Reading a mixed greasy and polar protein surface, one replacement at a time

The target is a group-specific protein from Bacillus, and the sequence shown may be only one of its domains. The site on it poses a mixed chemical problem. Greasy and aromatic residues (L59, L61, F69, Y73, Y75) lie close to charged and polar ones (D42, K44, N45, K68, D72), with a loop around Y55 at one side. A binder must cover the first group without stranding the second. The binder here is a small helical protein. Its first helix crosses most of the site, while the following loop and the second helix reach the target's 54 to 58 stretch.

No binding was measured: the structures and the outcomes alike are computed by a structure prediction model.

Target sequence: MRIVLAKEKNLFEVNELIKKINLNVEEYNWVISDVTLTMLHDRKNQSHSEVMPNYTDFLFLKGEHFKKFLHDYSYSFIFAVLTALPRHVEHLNISSIPQIEENERYWNVNYTPVIPQAVFEIGFFDSTDVIFTGDQNILSEFRKKADFISFEEYLQTP

Starting binder sequence: SEEDEELKEEIKYYMSMVRFQKDILEYSSYAKMNREILEELLEMFEEVLEEYKEIAEEFPSLEERIKELIEAAEELIEILKEKLK

Co-folded model of the target and the binder:
């Protein structure tokens, strides 16, 4: 299943998205890849920077650590792929790193999450659009909480 | 001065970067960060450390902030070096 939050008025602050869809980030472990982000607020330093360096092919975080990371900072992703994995997944095959930027396969209607045990993916595209791909039951619950459109409908919108 | 305010914002930027990287290195499972990325981070923060050590005396109003950044960067560099062993 693929659904989209498209053309939001503001940059997507990640914590606001999480609250909007009632996502409990601790229920999953996370792979974070293809990242370009802006730190909007550092709650410990009362500062912000426009763009953080992208030094990683991917980052793997346990859910409780991702929650703490999202609590300590306020972010907007320009590009990113967040892959939700079952909590028991602790080892990954890095030959298949999720990517949204410059990846033609991502825009195929038949695209599925690249990591074999992924429950779903969240793709952040160009600071404005958020694409969810994965488990129909979980994504259907998210769809009840916000004004998602289908991925097919999104592709027809310029 | 405008130069002092510009440097103050740069110090805040690097402090946030140092804290961000320390949190990532503390929380991430390291089978997923490759050696080349760790080496690039180390090189970057060693350059930041050297730059700010050189200019600390030129900006007396920012000396305390520069000292805090130097100390934080030294801690991060130590963590990175341990990861690269």
């Amino acid at each position: 299943m693929r659904i989209v939050l498209a053309k939001e008025k503001n940059l997507f602050e990640v914590n606001e998205l999480i609250k909007k869809i009632n996502l409990n980030v601790e229920e999953y472990n996370w792979v974070i890849s293809d990242v370009t982000l802006t730190m909007l607020h550092d709650r410990k330093n009362q500062s912000h920077s426009e763009v953080m360096p992208n030094y990683t092919d991917f980052l793997f975080l346990k859910g409780e650590h991702f929650k703490k990371f999202l609590h300590d900072y306020s972010y907007s992703f320009i590009f990113a792929v967040l892959t939700a994995l079952p909590r028991h997944v602790e080892h990954l095959n890095i030959s298949s790193i999720p990517q949204i930027e410059e990846n033609e396969r991502y825009w195929n209607v038949n695209y599925t999450p690249v990591i074999p045990q992924a429950v779903f993916e969240i793709g952040f595209f160009d600071s404005t659009d958020v694409i969810f791909t994965g488990d129909q039951n979980i994504l259907s619950e998210f769809r009840k909480k916000a004004d998602f459109i289908s991925f097919e409908e999104y592709l027809q919108t310029p | 001065s405008e130069e002092d305010e510009e440097l103050k914002e740069e110090i805040k930027y690097y402090m946030s970067m140092v804290r961000f990287q320390k949190d990532i290195l503390e929380y991430s499972s390291y089978a997923k960060m490759n050696r080349e990325i760790l080496e690039e981070l180390l090189e970057m923060f060693e350059e930041v450390l050297e730059e700010y050590k050189e200019i600390a005396e030129e900006f007396p109003s920012l000396e305390e902030r520069i000292k805090e950044l130097i100390e934080a960067a030294e801690e991060l560099i130590e963590i990175l070096k341990e990861k690269l062993k």

Each step below changes the working design, meaning the best binder so far. When a variant has no trustworthy predicted placement, only the contacts it started from can be described.

Step 1. The replacements are M to S at position 17, F to G at position 20 and Y to R at position 27, all on helix 1. The interface with the target is predicted to be less stable, so the starting binder remains the working design. Before the change, M17 touches the target's M52, F20 covers L37, M39, M52, F69 and Y75, and Y27 lies on H65 and K68. The variant has no reliable pose. A likely reason is the loss of greasy surface at 17 and 20, though the three changes cannot be separated.

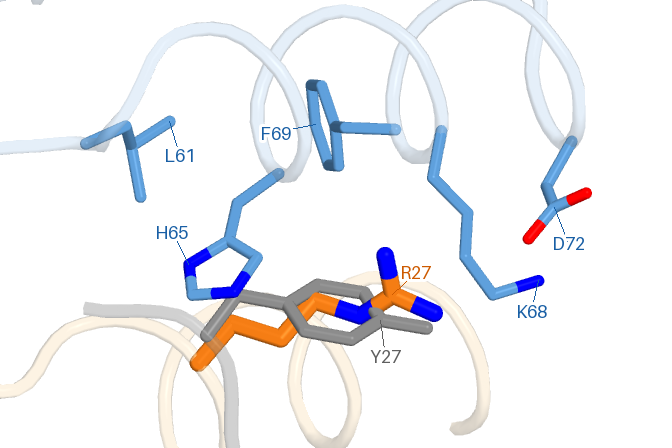
Y to R at position 27, with the old side chain in gray, the new one in orange, and the target's residues, including H65, K68 and F69, in blue. Dashes in these pictures mark polar contacts in a single prediction; a bond that most other predictions lack is treated as absent in the text.

Step 2. The replacement is Y to V at position 27, alone this time. The variant probably binds about as strongly, by prediction, and the working design stays as it was. Y27 sits late in helix 1, against the target's H65 and K68. Valine is smaller and has no ring or hydroxyl, but it is still greasy. The model gives no dependable placement for V27, so the contacts cannot say why the result is flat.

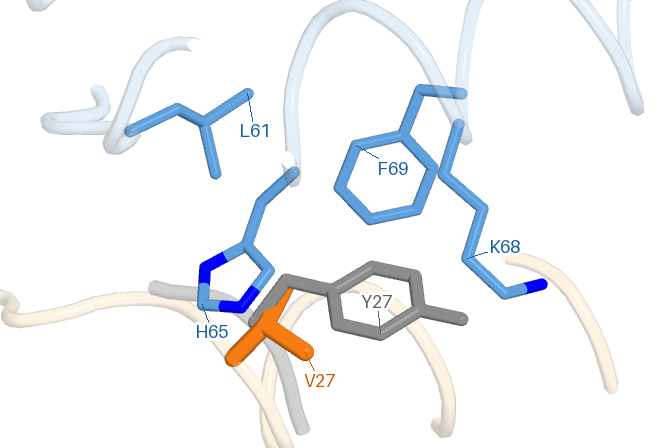
Y to V at position 27, near the target's H65 and K68.

Step 3. The replacements are S to I at position 16, E to K at position 40 and L to F at position 41. Predicted binding to the target is reduced, tentatively, and the working design is kept. S16, on helix 1, hydrogen-bonds to the target's D42, N45 and S47. On helix 2, L41 rests on Y55, while E40 has no steady contact. The new pose is uncertain. Isoleucine cannot form side-chain hydrogen bonds, which may leave that polar patch unsatisfied, but the helix 2 changes could also contribute.

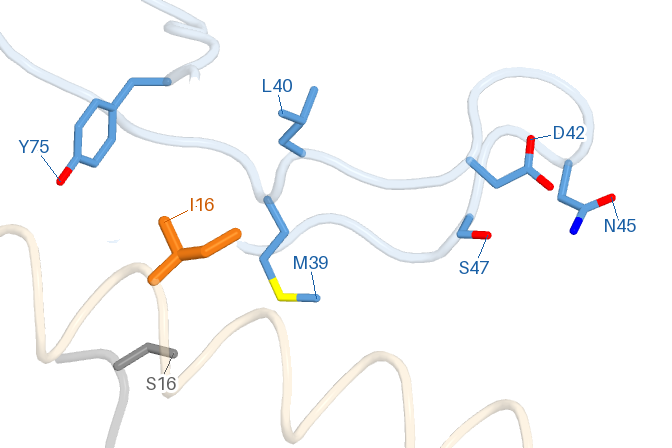
S to I at position 16, facing the target's D42, N45 and S47.

Step 4. The replacement is S to T at position 16. From what the model says, it likely enhances binding, and by a large margin, so T16 is carried forward. Threonine keeps serine's hydroxyl and adds a methyl group. T16 still hydrogen-bonds to the target's D42 and N45 and still touches D42, though the bond to S47 is gone. Elsewhere, K12 now contacts N45 and L38 contacts Y55. The extra methyl may fill space without giving up polarity, but these modest contact changes do not fully explain so large a gain.

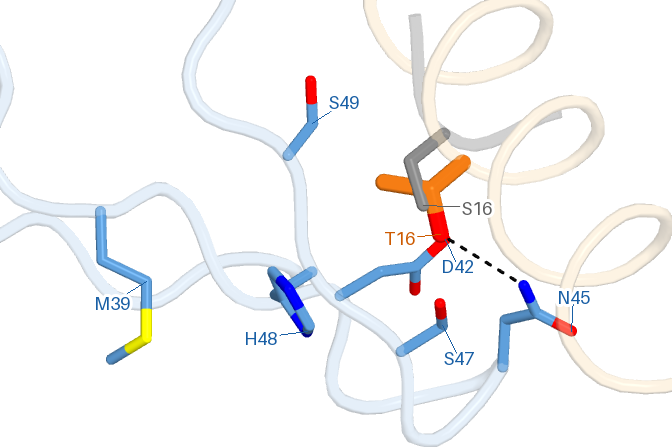
S to T at position 16, beside the target's D42, N45 and S47.

Step 5. The replacements are D to Y at position 23 and S to D at position 28. Compared with the working design, the computed outcome is strongly negative for binding, and neither is kept. D23, on helix 1, hydrogen-bonds to the target's Y73 and touches F69 and Y73, despite sitting near the like-charged D72. S28, in the loop after the helix, lies against L59 and L61. The variant's pose cannot be trusted. One plausible problem is a new negative charge at 28 facing greasy side chains, but the larger residue at 23 may matter as much.

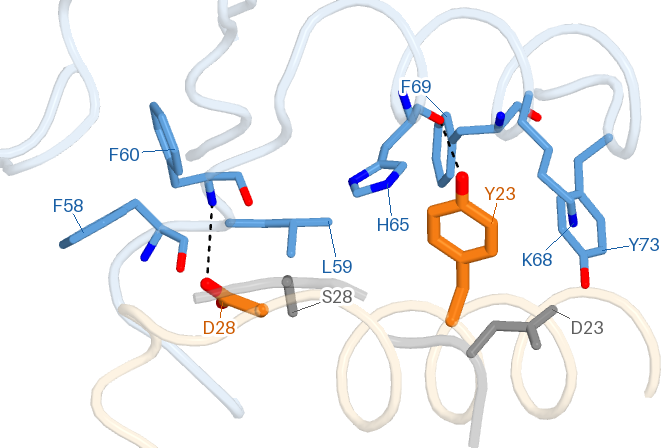
D to Y at position 23 and S to D at position 28, around the target's L59, L61-side strand, F69 and Y73.

Step 6. The replacements are D to G at position 23 and I to L at position 24. If you make them in this binder, binding to the target is predicted to go down sharply, so the working design is unchanged. D23 has the contacts just described, and its neighbor I24 fits against the target's Y55, L59 and F69. No firm placement exists for the pair. Glycine has no side chain to replace the aspartate's hydrogen bond, which may account for part of the loss. Leucine is as greasy as isoleucine but shaped differently, and its share is unknown.

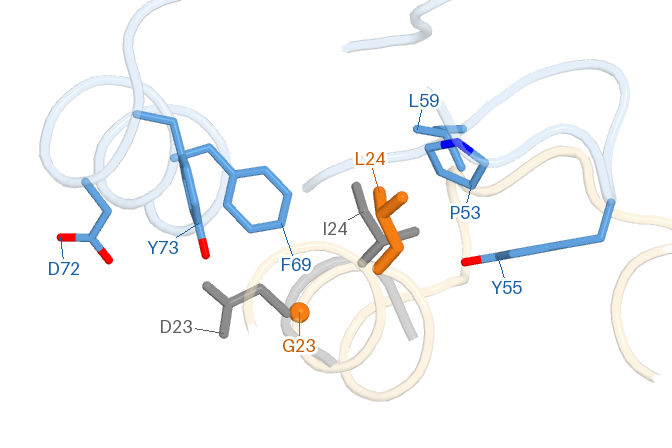
I to L at position 24 and D to G at position 23, with the variant laid onto the earlier design's pose near the target's Y55, L59, F69 and Y73.

Step 7. The replacement is again Y to V at position 27, now in the design that carries T16. The interface with the target is predicted to be less stable this time, and Y27 stays. Here Y27 touches the target's H65, K68 and F69, and its backbone hydrogen-bonds to H65. V27 keeps H65 and F69 but loses K68 and the backbone bond. M15 also leaves N45, and a backbone pairing between S29 and F60 disappears, while T16 gains a bond to S47. Valine's smaller size may explain the lost reach to K68. The same replacement can evidently matter differently once its surroundings change.

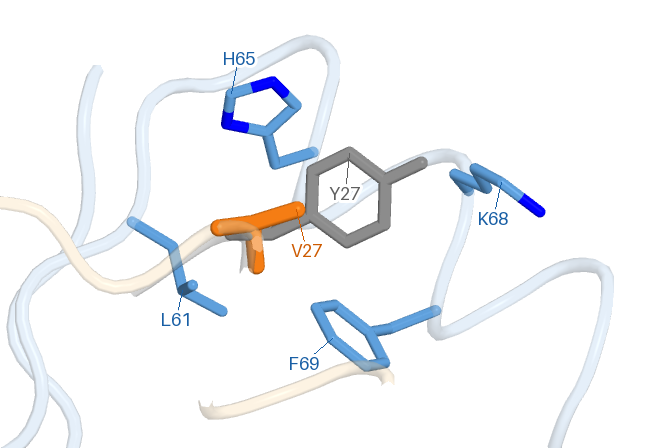
Y to V at position 27 in the design carrying T16, near the target's H65, K68 and F69.

Step 8. The replacement is I to F at position 37, early in helix 2. The variant probably binds about as strongly, by prediction, and I37 is retained. I37 rests on the target's N54 and Y55; F37 shifts to P53 and N54. K12 and M15 both lose contact with N45, and L41 loses Y55. Those losses would suggest weaker binding, so the contacts do not explain the flat result. One greasy side chain may simply stand in for another here.

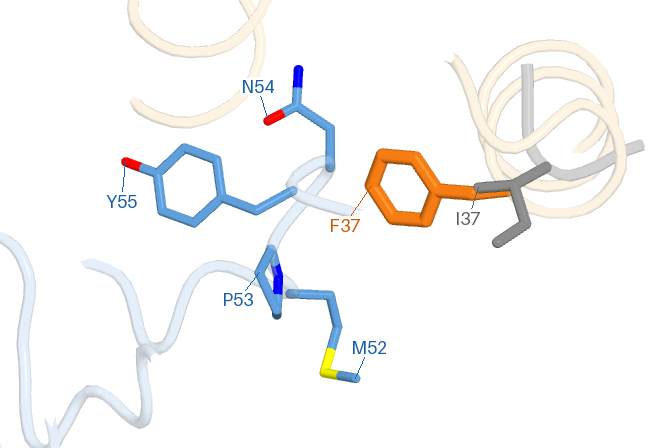
I to F at position 37, beside the target's P53, N54 and Y55.

Step 9. The replacements are F to L at position 20, D to L at position 23 and S to Y at position 28. Predicted binding to the target is greatly reduced, and the working design stands. F20 covers the target's L40, M52, Y73 and Y75, and its backbone hydrogen-bonds to Y73. D23 adds a hydrogen bond to Y73, and S28 lies on L59 and L61. The variant has no credible pose. Leucine at 23 cannot make the aspartate's hydrogen bond, a possible cause, though all three positions changed at once.

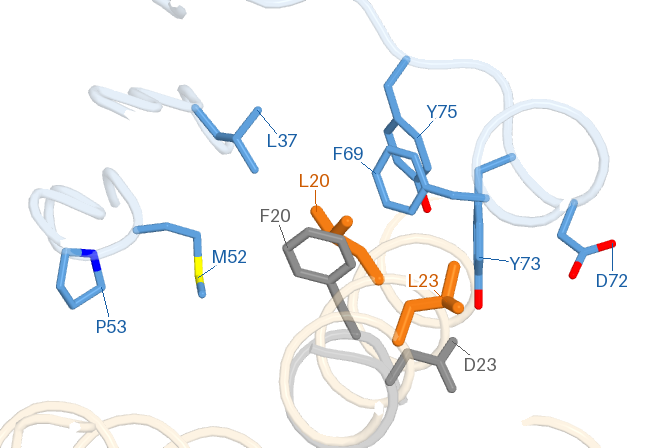
F to L at position 20 and D to L at position 23, near the target's M52, F69, Y73 and Y75.

Step 10. The replacements are Y to F at position 13 and R to Q at position 19, both on helix 1. From what the model says, they likely diminish binding, so neither goes forward. F13 keeps Y13's contact with the target's S49. R19 had a salt bridge with D42, contact with K44 and a backbone hydrogen bond to Y73; Q19 retains only a marginal touch on Y73. Glutamine is neutral and cannot form the salt bridge, a likely part of the loss. T16 gains a bond to S47 and Y30 reaches F58, while I37 leaves N54.

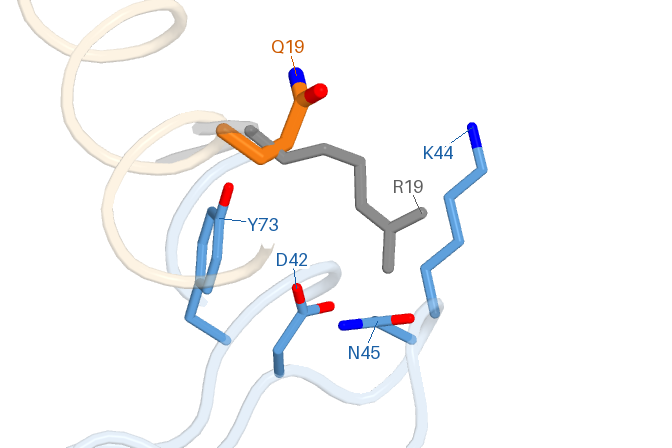
R to Q at position 19, near the target's D42, K44 and Y73.

Step 11. The replacements are M to H at position 15, D to L at position 23 and S to E at position 28. Against the working design, the computed outcome is strongly negative for binding, and nothing is adopted. M15 touches the target's N45, D23 hydrogen-bonds to Y73, and S28 lies on L59 and L61. The model cannot settle on a pose. Glutamate at 28 would set a charge against two leucines, which may be costly, but the trial cannot assign the blame.

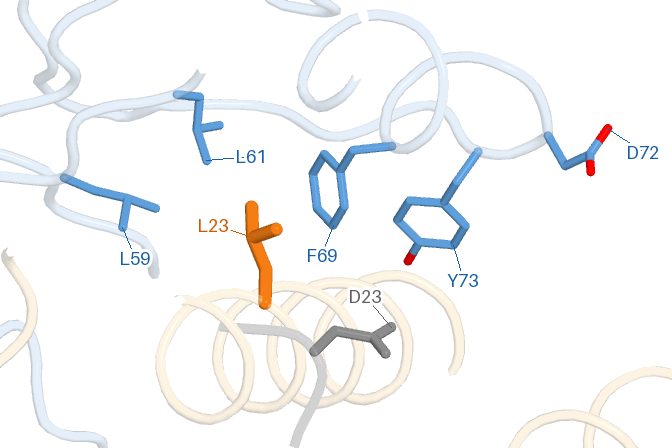
D to L at position 23, around the target's F69, D72 and Y73.

Step 12. The replacements are R to L at position 19 and K to L at position 32. If you make them in this binder, binding to the target is predicted to go down, and both original residues remain. L19 keeps the backbone hydrogen bond to the target's Y73 but loses the salt bridge with D42 and the contact with K44. In the loop, K32 gives up its backbone bond to T56, and L32 lies on F58 instead. S28 and T16 gain hydrogen bonds, to the backbone of F60 and to S47, while K12, Q21 and I37 each lose a contact. Leaving D42 without its charge partner is a plausible cause.

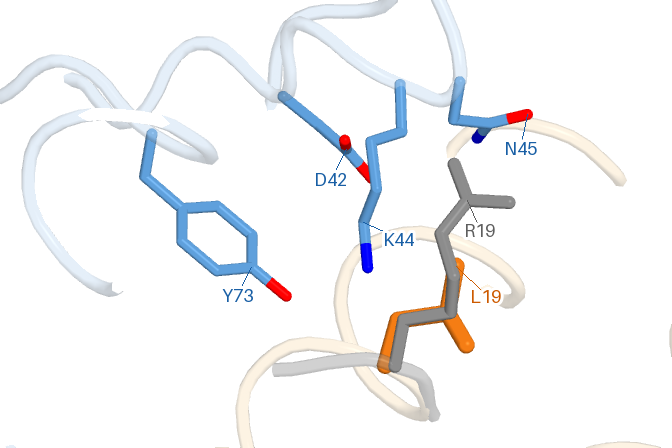
R to L at position 19, near the target's D42, K44 and Y73.

Step 13. The replacements are F to P at position 20 and Y to H at position 27. The interface with the target is predicted to be much less stable, and the working design is kept. F20 sits mid-helix on the target's L40, M52, Y73 and Y75, and Y27 touches H65, K68 and F69. Both residues also hydrogen-bond through their backbones, to Y73 and H65 respectively. No pose is dependable. Proline tends to break a helix when placed in its middle, a likely difficulty, although the change at 27 came along with it.

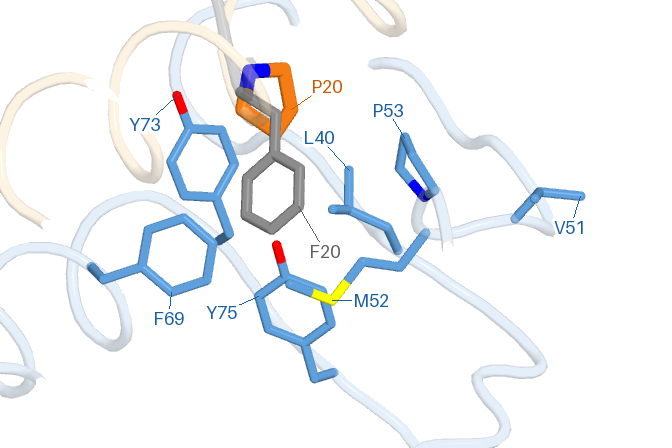
F to P at position 20, among the target's L40, M52, Y73 and Y75.

Step 14. The replacements are Q to H at position 21 on helix 1 and M to L at position 33 in the loop. The variant probably binds more strongly, by prediction, and both residues are carried forward. H21 keeps Q21's hydrogen bond and contact with the target's Y55, and adds contact with V51. L33 keeps M33's place on Y55. D23 gains a salt bridge with K68, while K12 leaves N45. Histidine's aromatic ring may suit a tyrosine neighbor, but the two replacements are not separated.

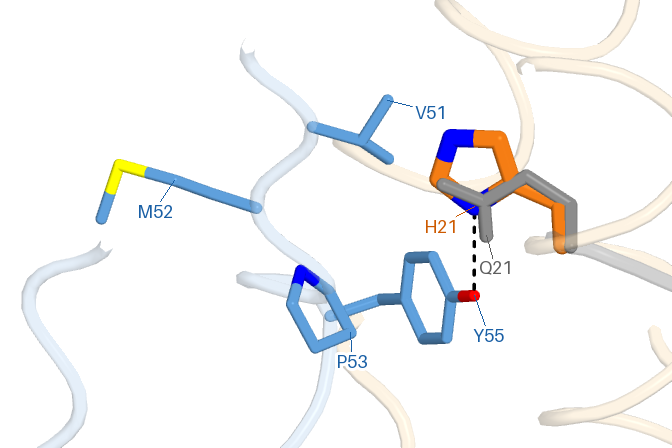
Q to H at position 21, next to the target's V51 and Y55.

Step 15. The replacement is K to Y at position 32. Predicted binding to the target is reduced, tentatively, so K32 stays. K32 contributes a backbone hydrogen bond to the target's T56. Y32 loses it and lies on Y55. Y30 gains F60 and I37 gains T56, but H21 leaves V51, L25 leaves Y55, and the salt bridge between D23 and K68 is lost. The bulkier side chain may disturb how the loop sits, and its new aromatic contact does not seem to compensate.

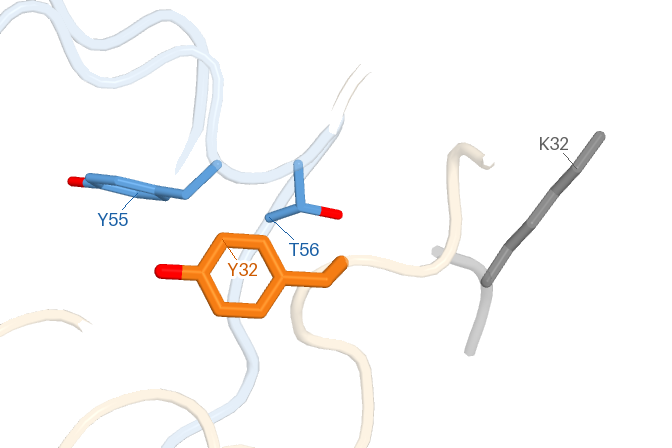
K to Y at position 32, with the old binder laid onto the new pose near the target's Y55 and T56.

Step 16. The replacements are D to E at position 23 and L to K at position 25. From what the model says, they likely diminish binding severely, and the working design is unchanged. E23 keeps the salt bridge with the target's K68, the hydrogen bond to Y73 and the contact with F69, so its own contacts do not explain the drop. L25 rested on Y55; K25 hardly meets it. H21 also loses its hydrogen bond to Y55 and its contact with V51, and M15 leaves N45. A charged side chain is a poorer match than leucine for the tyrosine's ring, a possible cause that this pairing cannot isolate.

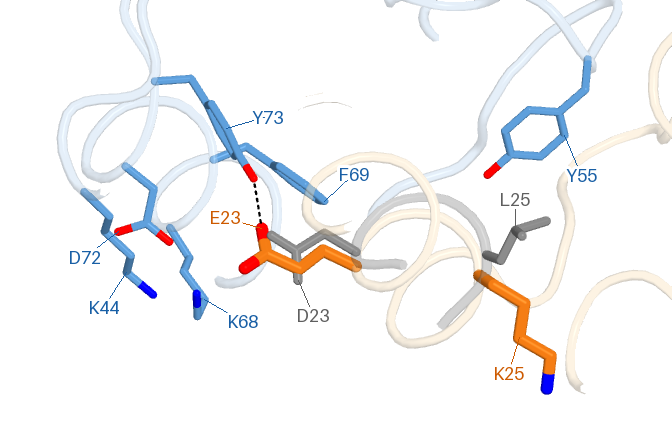
D to E at position 23 and L to K at position 25, around the target's Y55, K68, F69 and Y73.

Step 17. The replacements are F to W at position 20, L to F at position 25 and I to P at position 37. Compared with the working design, the computed outcome is positive for binding, and all three are carried forward. W20 keeps the target's L40, V51, Y73 and Y75 and the backbone hydrogen bond to Y73, trading P53 for F69. F25 stays on Y55, and P37 stays on N54 and Y55. The salt bridge between D23 and K68 is lost. Tryptophan's larger aromatic surface may help, but no single replacement can be credited.

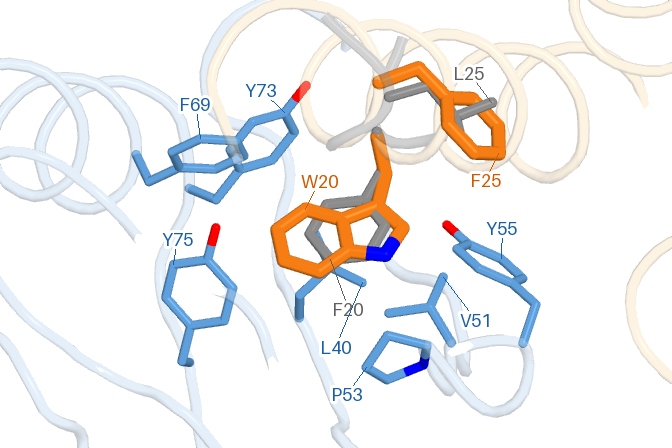
F to W at position 20 and L to F at position 25, over the target's V51, Y55, F69, Y73 and Y75.

Step 18. The replacements are R to N at position 19, D to N at position 23 and P to E at position 37. If you make them in this binder, binding to the target is predicted to go down sharply, and none is kept. The binder shifts on the site. N19 loses the salt bridge with the target's D42 and the contact with K44, and its backbone now bonds to Y75 instead of Y73. N23 hydrogen-bonds to Y75 and to the backbone of F69, no longer to Y73. E37 finds no steady partner. T16 loses its bond to D42, W20 leaves V51 and F25 leaves Y55, while Y30 gains F58 and F60. Removing the positive charge at 19 may loosen the hold on D42, though three changes came together.

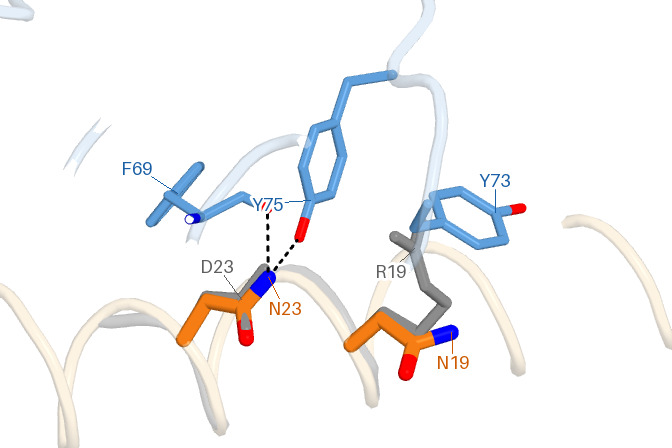
R to N at position 19 and D to N at position 23, with the old binder laid onto the new pose near the target's F69, Y73 and Y75.

The overall best is therefore the design reached in step 17, predicted to bind far better than the starting binder. It differs from it by T16, W20, H21, F25, L33 and P37.

Final binder sequence: SEEDEELKEEIKYYMTMVRWHKDIFEYSSYAKLNREPLEELLEMFEEVLEEYKEIAEEFPSLEERIKELIEAAEELIEILKEKLK

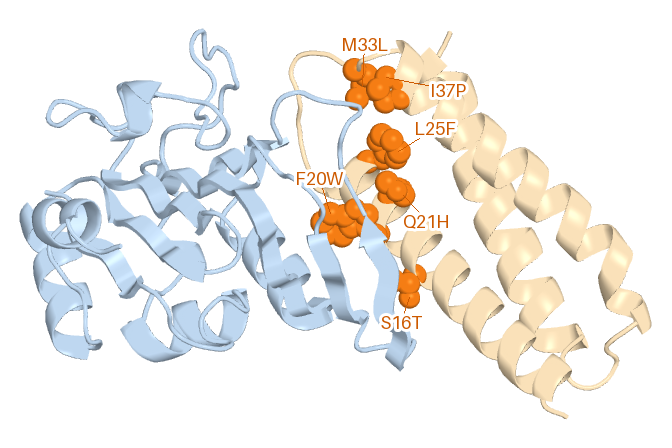
The whole final complex, with the target in pale blue, the binder in pale orange, and the side chains that differ from the start as orange spheres.

What this target wants from a binder

The predictions favor a first helix that is greasy at its center and polar in chosen places. Position 20 is best filled by a broad aromatic residue over the target's L40, F69, Y73 and Y75: tryptophan arrived with a gain, while glycine, leucine and proline all appeared in losing combinations. Position 16 wants a small side chain with a hydroxyl for D42 and N45. Threonine there is the clearest lesson, since it was tested alone and gave a large predicted gain.

Position 19 favors arginine, which pairs with D42; glutamine, leucine and asparagine all came with losses, though always in company. Position 23 favors aspartate despite the nearby D72. Every combination that replaced it fell far behind, even with glutamate, but none tested it alone. Tyrosine is the safer choice at 27, because valine was neutral at first and harmful after T16 was in place.

Around the target's Y55, greasy or aromatic side chains are favored at 25, 33 and 37, and histidine looks suitable at 21. Lysine at 25 and glutamate at 37 appeared only in losing sets. In the loop, keeping serine at 28 and lysine at 32 looks prudent: tyrosine at 32 lost on its own, while the evidence at 28 is tangled with changes at 23.

What to avoid, then, is proline in the middle of helix 1, loss of the positive charge facing D42, and charged side chains set against Y55 or the L59 and L61 surface. The first and last of these remain inferences from combined changes, and all of them await a real binding experiment.